Researcher: The starting design is a 67-residue minibinder against LptE, the LPS assembly lipoprotein from Alphaproteobacteria.

Target sequence: MRLAPVFALAAALLTAACGFQPLYQGGADGAVRGGIAGVEVGPIADRLGQEMRNRLIERMGSGEGSDYRLDVVLNTETEGFGIRSDAAATQEQMILTAAIRLTPIGTDTPVIEDTLRARTSYDLVLSDYATVAEREDAARRLAFELAERIHRRLALYFNQKDKEKTGQ

Starting binder: SEEERIERLEARLAFLERVIEILEDQIAKHAEDPSAPPEDRRQAEANLAQARAEYEANRARLEEILA

Structure prediction before any mutation:
């Protein structure tokens, strides 16, 4: 089952509570799904980028991706805090930043340029080996979180584009 | 309008500055990690060269408008 229907199911539950139509009516949902299937995800640097790219491709579906190119540049940063009496940090925060660009193929004018950030914190009282593993796990979790947010950003764009096309 | 064009170019330059900073940091991290695959560094350097070229092209366009 594609992940887009899962997100729209959650939105449909909210619309029932608020009294507006579910987002999964065939016209709007089909236009968003069709738009996303037309997106080719470019290479993303490093192992973490390869993991994010694989997640994005899973979410985009099995289409050829011939209408748009999505480019993503990632960076991780860490910052220590929670100082002990020996001046060593007791906690670390990781921030993952993604700069994203969506460009229609055959043009040089992007339709999306944005920066997305996600963060998480964890304790540093563990061994050095455990700390390395924790950092790798945190980075992967943040990359998957940003992949989901990128997918939602694309869905928003294609939904807005469909509304402008249909005069709604 | 010319104001909208200027604002779009300024926003693009700011975005490209962020991309360049990210790529420079990636390259610095690769230089510090001897286990990092050489292909990842080469790709980051290629991406940086492209981002810098795009930045200069957009900066030149903005300067032309403001002249």
């Amino acid at each position: 089952m594609r992940l887009a229907p899962v997100f729209a199911l959650a939105a449909a539950l909210l619309t029932a509570a608020c009294g507006f139509q579910p987002l999964y009516q065939g016209g709007a949902d089909g236009a968003v799904r069709g738009g996303i299937a037309g997106v080719e995800v470019g290479p993303i640097a490093d192992r973490l980028g390869q993991e994010m790219r694989n997640r994005l491709i899973e979410r985009m579906g099995s289409g050829e991706g011939s209408d748009y190119r999505l480019d993503v540049v990632l960076n991780t940063e860490t910052e220590g805090f929670g100082i002990r009496s020996d001046a060593a940090a007791t906690q670390e925060q990781m921030i993952l930043t993604a700069a994203i660009r969506l460009t229609p193929i055959g043009t040089d004018t992007p339709v999306i340029e944005d920066t997305l950030r996600a963060r998480t914190s964890y304790d540093l009282v563990l061994s050095d080996y455990a700390t390395v593993a924790e950092r790798e796990d945190a980075a992967r979790r943040l990359a998957f979180e940003l992949a989901e947010r990128i997918h939602r950003r694309l869905a928003l764009y294609f939904n807005q584009k469909d509304k402008e096309k249909t005069g709604q | 309008s010319e104001e909208e064009r200027i604002e779009r170019l300024e926003a693009r330059l700011a975005f490209l500055e962020r991309v360049i900073e990210i790529l420079e940091d990636q390259i610095a991290k690769h230089a510090e990690d001897p286990s990092a695959p050489p292909e990842d560094r080469r790709q980051a350097e290629a991406n940086l060269a492209q981002a810098r070229a795009e930045y200069e092209a957009n900066r030149a366009r903005l300067e032309e408008i403001l002249a």

How does the binder sit?

Modeller: All structures and binding outcomes here are computed predictions, with nothing measured experimentally. The binder's two helices lie against target strands and neighbouring loops. On helix 1, R12 rests on target P110 and forms a salt bridge with E113, while F15 lies across target A99, I100, R101, E113 and D114. Binder I22, L23 and D25 together cover target V73 and N75.

Further along, binder Q26 hydrogen bonds to the backbone of target L74, binder K29 to target N75 and the T76 backbone, and binder H30 to target D46. On helix 2, D40 sits near that same negatively charged D46, and E54 forms a salt bridge with target R101, close to the target's acidic E113.

Researcher: What does F15->R do on helix 1?

Modeller: It gives a far poorer predicted binder. The phenylalanine covered the target strands around A99, whereas the arginine variant has no reliable placement. A flexible, positive side chain probably suits this patch badly, particularly beside target R101.

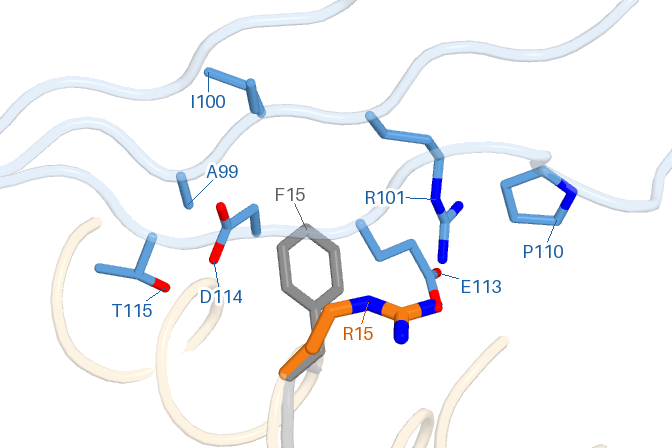
F15->R overlaid on the earlier pose, with the old side chain gray, the new one orange and target residues, including A99, R101 and E113, blue. Each close-up shows one of several predicted models, with close polar atoms joined by dashes; only those that persist from model to model count as bonds in the text.

Researcher: And E54->F, on helix 2?

Modeller: Predicted affinity falls sharply. Phenylalanine cannot make glutamate's salt bridge with target R101. That loss is a plausible cause, though the variant's position is too uncertain to show what the ring does.

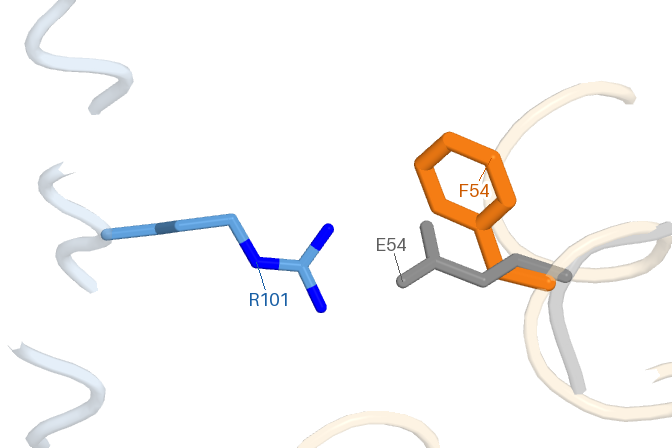
E54->F laid onto the earlier pose beside target R101.

Researcher: How does Q43->L fare on helix 2?

Modeller: It ranks higher and becomes the best design so far. Glutamine had no lasting contact, but leucine settles against the target loop at P43, I44 and A45, a surface likely to welcome a nonpolar side chain. Nearby, binder D40 gains contact with target A45 and a hydrogen bond to the D46 backbone. Binder E54 also loses its proximity to the like charge of target E113. The next trial builds on L43.

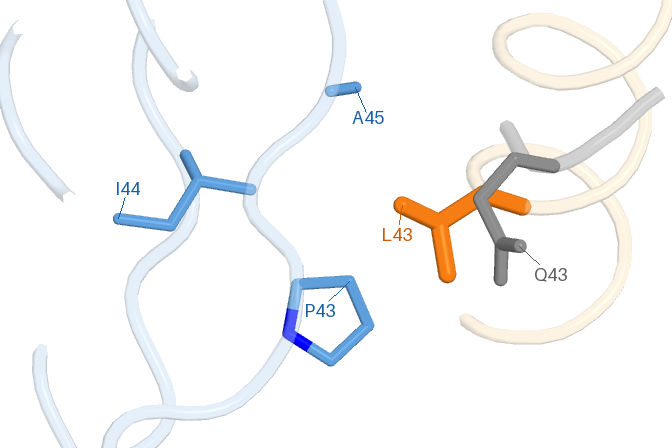
Q43->L with target P43, I44 and A45.

Researcher: What about F15->V?

Modeller: That is expected to be a much weaker binder. The ring's broad contact with the target strands gives way to no dependable binding arrangement. Valine is nonpolar too, so hydrophobicity alone appears insufficient here.

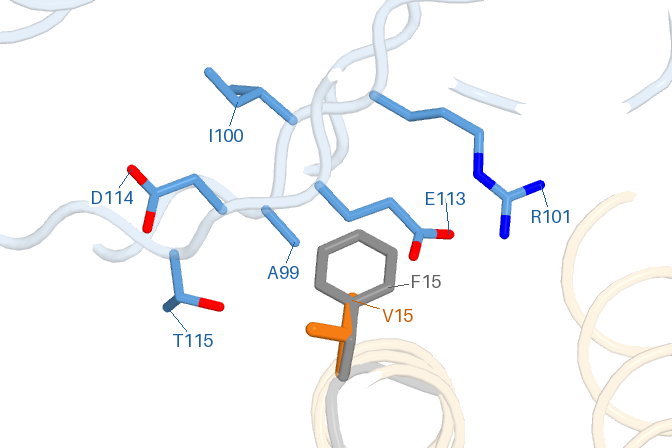
F15->V superimposed on the earlier pose near target A99, I100 and R101.

Researcher: What happens with R18->Y on helix 1?

Modeller: The design ranks far lower. Arginine only grazed target T115, and tyrosine lies against both T97 and T115. However, binder F15 loses contact with target I100 and D114, and binder K29 loses its hydrogen bond to target N75. Accommodating the new ring may shift the helix away from more useful contacts.

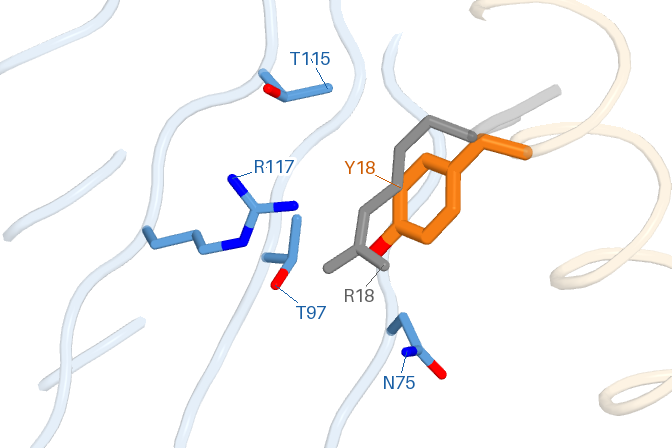
R18->Y with target N75, T97, T115 and R117.

Researcher: How about D40->S on helix 2?

Modeller: Predicted affinity is about unchanged, so D40 stays. Serine keeps the hydrogen bond to the target D46 backbone and rests against that residue without a repelling charge. It gives up contact with target A45, and binder L23 comes away from target V73. These gains and losses may cancel.

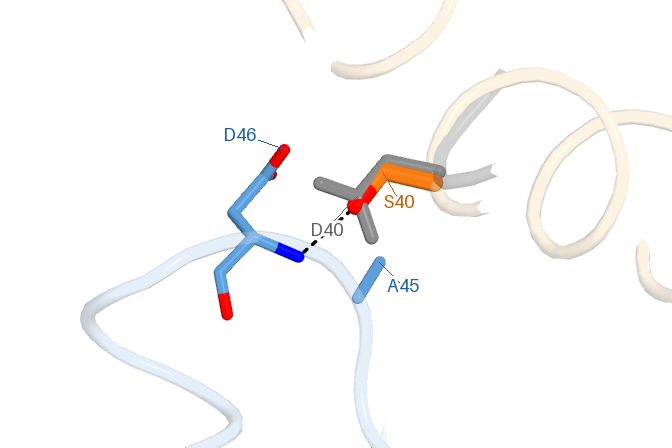
D40->S beside target A45 and D46.

Researcher: What comes of L43->F?

Modeller: A much poorer predicted binder. Phenylalanine still meets target P43 and A45 but misses I44, which leucine reached. Binder D40 also loses its contact with target A45 and its bond to the D46 backbone. The larger, rigid ring seems to fit this loop less well.

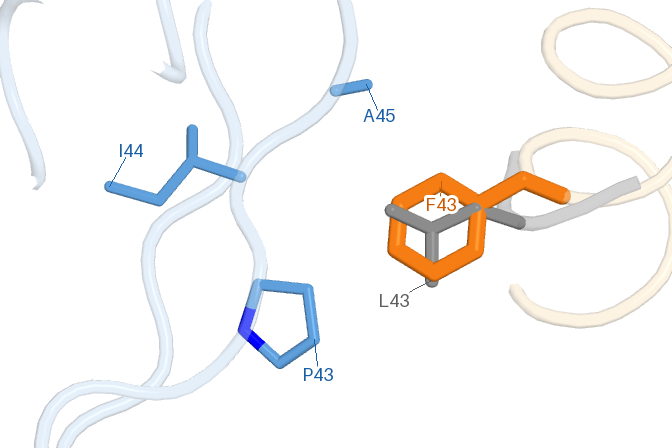
L43->F next to target P43, I44 and A45.

Researcher: And the mutation D40->H?

Modeller: It ranks far below the best design so far. Histidine keeps the bond to the target D46 backbone, lies against D46 and adds a hydrogen bond to target Q50. Contact with target A45 goes, as does that between binder F15 and target I100. Since serine is tolerated, histidine's bulk may be the trouble, despite the extra bond.

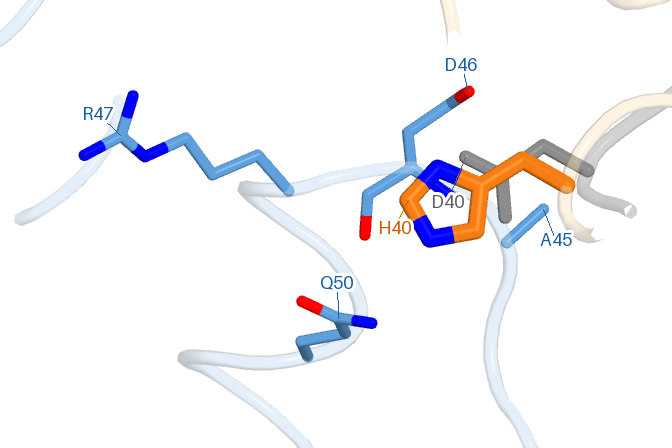
D40->H with target A45, D46, R47 and Q50.

Researcher: Where does L43->Y land?

Modeller: Far lower in the ranking. Tyrosine touches target P43 and hydrogen bonds to its backbone, but leucine's contacts with I44 and A45 are gone. Both aromatic replacements miss target I44, suggesting that leucine's branched shape matters more than added size or a polar bond.

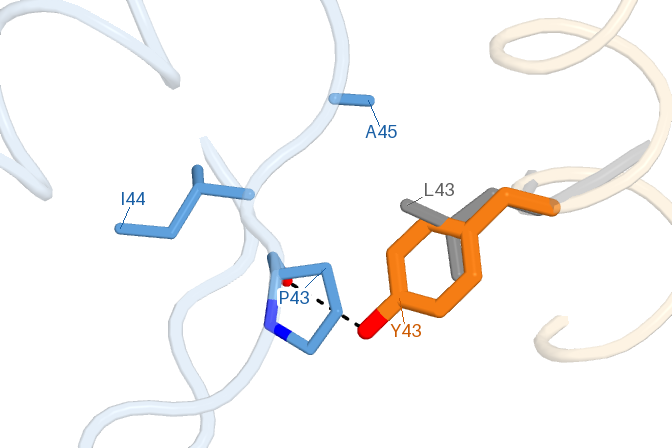
L43->Y alongside target P43, I44 and A45.

Researcher: What does H30->T do on helix 1?

Modeller: Predicted affinity drops steeply. In the best design so far, histidine both leans on target D46 and hydrogen bonds to it. Threonine makes no persistent contact with the target. Its hydroxyl can donate a hydrogen bond, but the side chain is probably too short to reach.

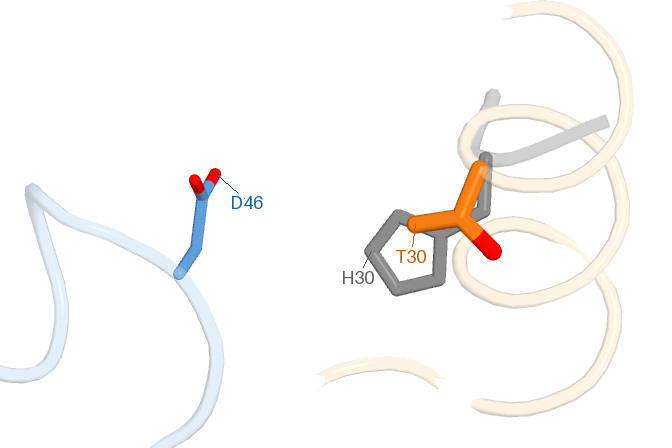
H30->T near target D46.

Researcher: How does the trial with D40->G turn out?

Modeller: It yields a far poorer predicted binder. Glycine only brushes target A45 and D46, and the bond to the D46 backbone disappears. Removing the charge repulsion apparently cannot repay that loss, and glycine's flexibility may also loosen the helix.

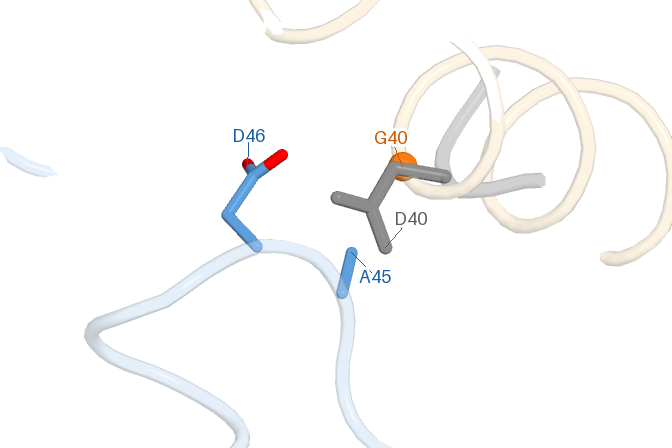
D40->G with target A45 and D46.

Researcher: And F15->I?

Modeller: Much weaker binding is expected, and the variant cannot be placed on the target with confidence. Isoleucine is larger than valine, but it also lacks the flat face that phenylalanine spread over target A99 and its neighbours. The replacements together point to a need for that ring.

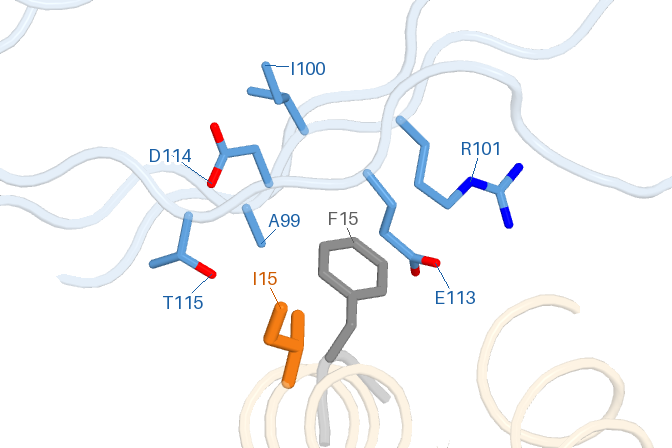
F15->I overlaid on the earlier pose by target A99, I100, R101 and E113.

Researcher: What is the result of D40->F?

Modeller: Predicted affinity falls a long way. Aspartate bonded to the target D46 backbone, while this variant has no trustworthy pose. Phenylalanine is bulky and its side chain cannot make that bond, and either could be responsible.

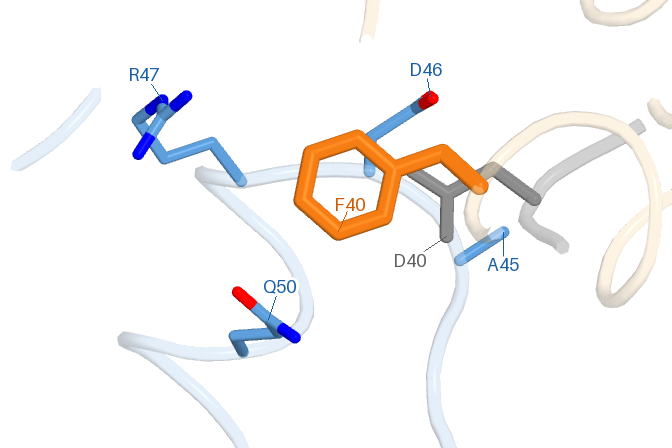
D40->F laid onto the earlier pose with target A45, D46, R47 and Q50.

Researcher: How does R18->L compare with the best design so far?

Modeller: It ranks lower. Leucine turns arginine's glancing touch on target T115 into a fuller contact, but binder K29 loses its hydrogen bonds to target N75 and the T76 backbone. As with tyrosine, closer packing here seems to come at a cost further along the helix.

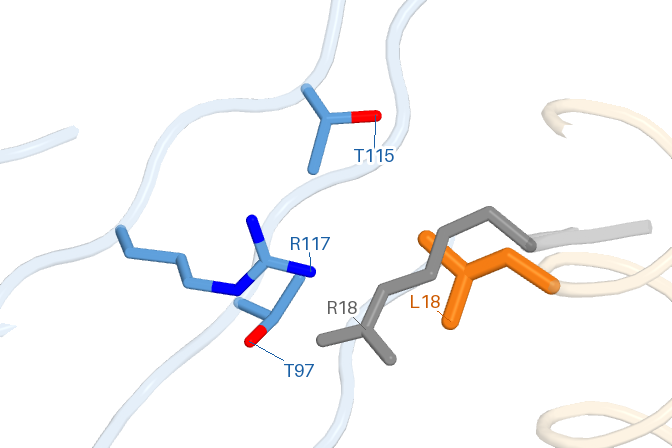
R18->L with target T97, T115 and R117.

Researcher: What about E54->S?

Modeller: This is expected to bind far more weakly. Serine has no stable contact to replace the salt bridge with target R101, and binder F15 loses touch with target I100. With both a large and a small neutral replacement faring badly, glutamate's charge and reach are probably what count.

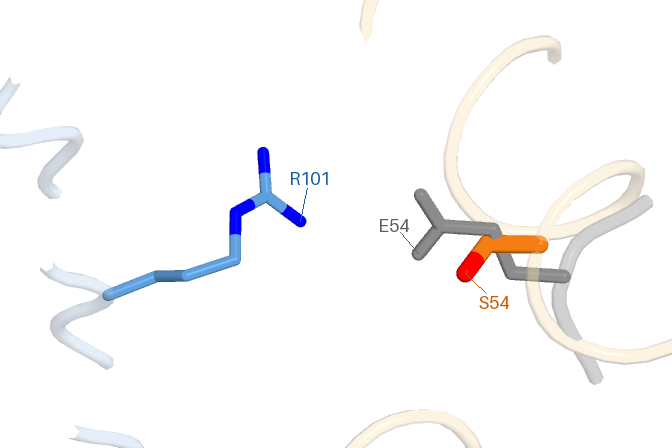
E54->S beside target R101.

Researcher: And D40->N?

Modeller: It ranks much lower. Asparagine hydrogen bonds to target D46, but no longer to its backbone, and contact with target A45 is lost. Binder L43 also leaves target I44. Although asparagine is about aspartate's size, its different bonding may change how the helix meets the loop.

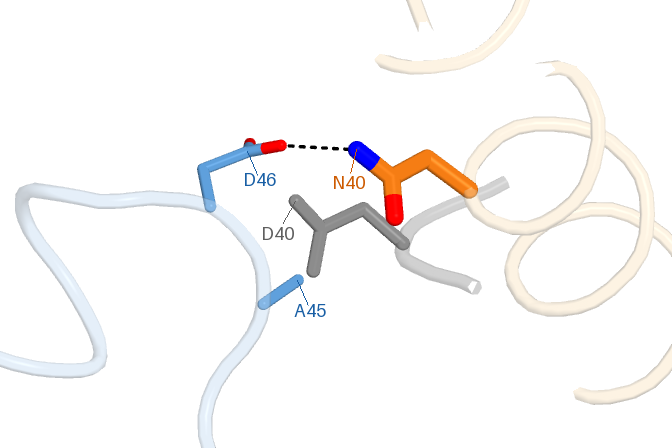
D40->N next to target A45 and D46.

Researcher: What does N47->Q do on helix 2?

Modeller: Predicted affinity rises, and Q47 joins L43 in the best design so far. Asparagine skimmed target V73, and the longer glutamine skims both V73 and P43. Such light contacts do not clearly explain the gain.

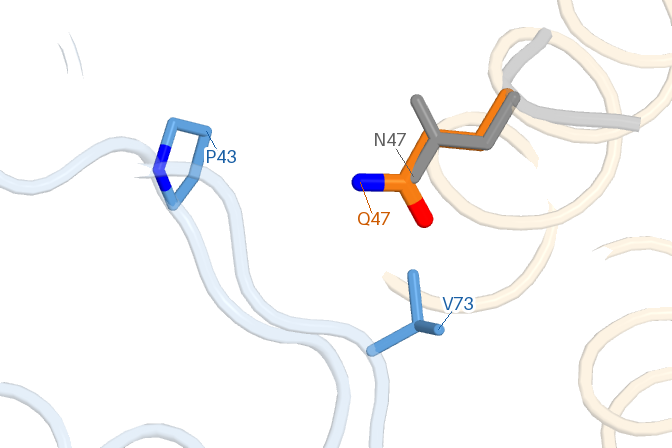
N47->Q with target P43 and V73.

Researcher: How about P37->S, in the loop between the binder's helices?

Modeller: It is a better predicted binder, and the mutation is kept. Neither proline nor serine makes sustained contact with the target, so the contacts offer no explanation. A less constrained loop might help the helices settle, but that is conjecture.

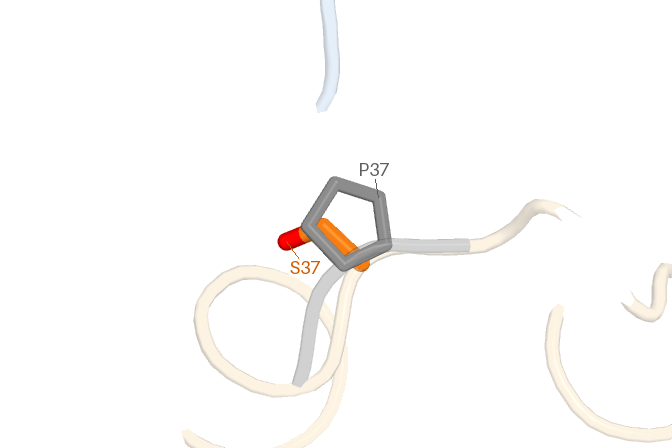
P37->S in the binder, with no target residue close enough to be drawn.

Researcher: Which design is best overall?

Modeller: The one carrying Q43->L, N47->Q and P37->S. It ranks far above the start and has a confidently predicted interface.

Its sequence: SEEERIERLEARLAFLERVIEILEDQIAKHAEDPSASPEDRRLAEAQLAQARAEYEANRARLEEILA

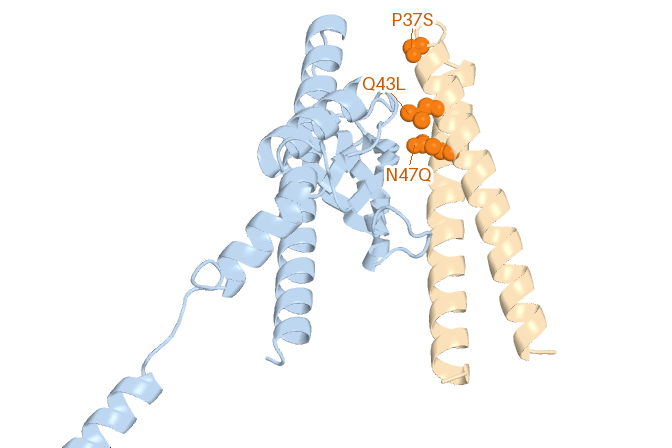
The whole final complex, with the target pale blue, the binder pale orange and the side chains that differ from the start as orange spheres.

Researcher: So what does this target want from a binder?

Modeller: Along the target strands, the predictions favor a flat aromatic ring at binder position 15 and a glutamate at 54 to pair with target R101. Binder R12, I22, L23, D25, Q26 and K29 supply further packing and polar contacts, though no trial changes them directly.

At the target loop from P43 to D46, they favor a branched, nonpolar leucine at binder position 43 and a histidine at 30 that reaches target D46. Binder position 40 does best with a compact side chain that preserves the bond to the target backbone, either aspartate or serine. Glutamine at binder position 47 and serine at 37 are also preferred, for unclear reasons.

On the binder, the predictions argue against arginine or beta-branched residues at 15, neutral replacements at 54, aromatic rings at 43, threonine at 30, and glycine, asparagine or rings at 40. They also disfavor tyrosine or leucine at 18, where extra local packing comes with lost hydrogen bonding between binder K29 and the target.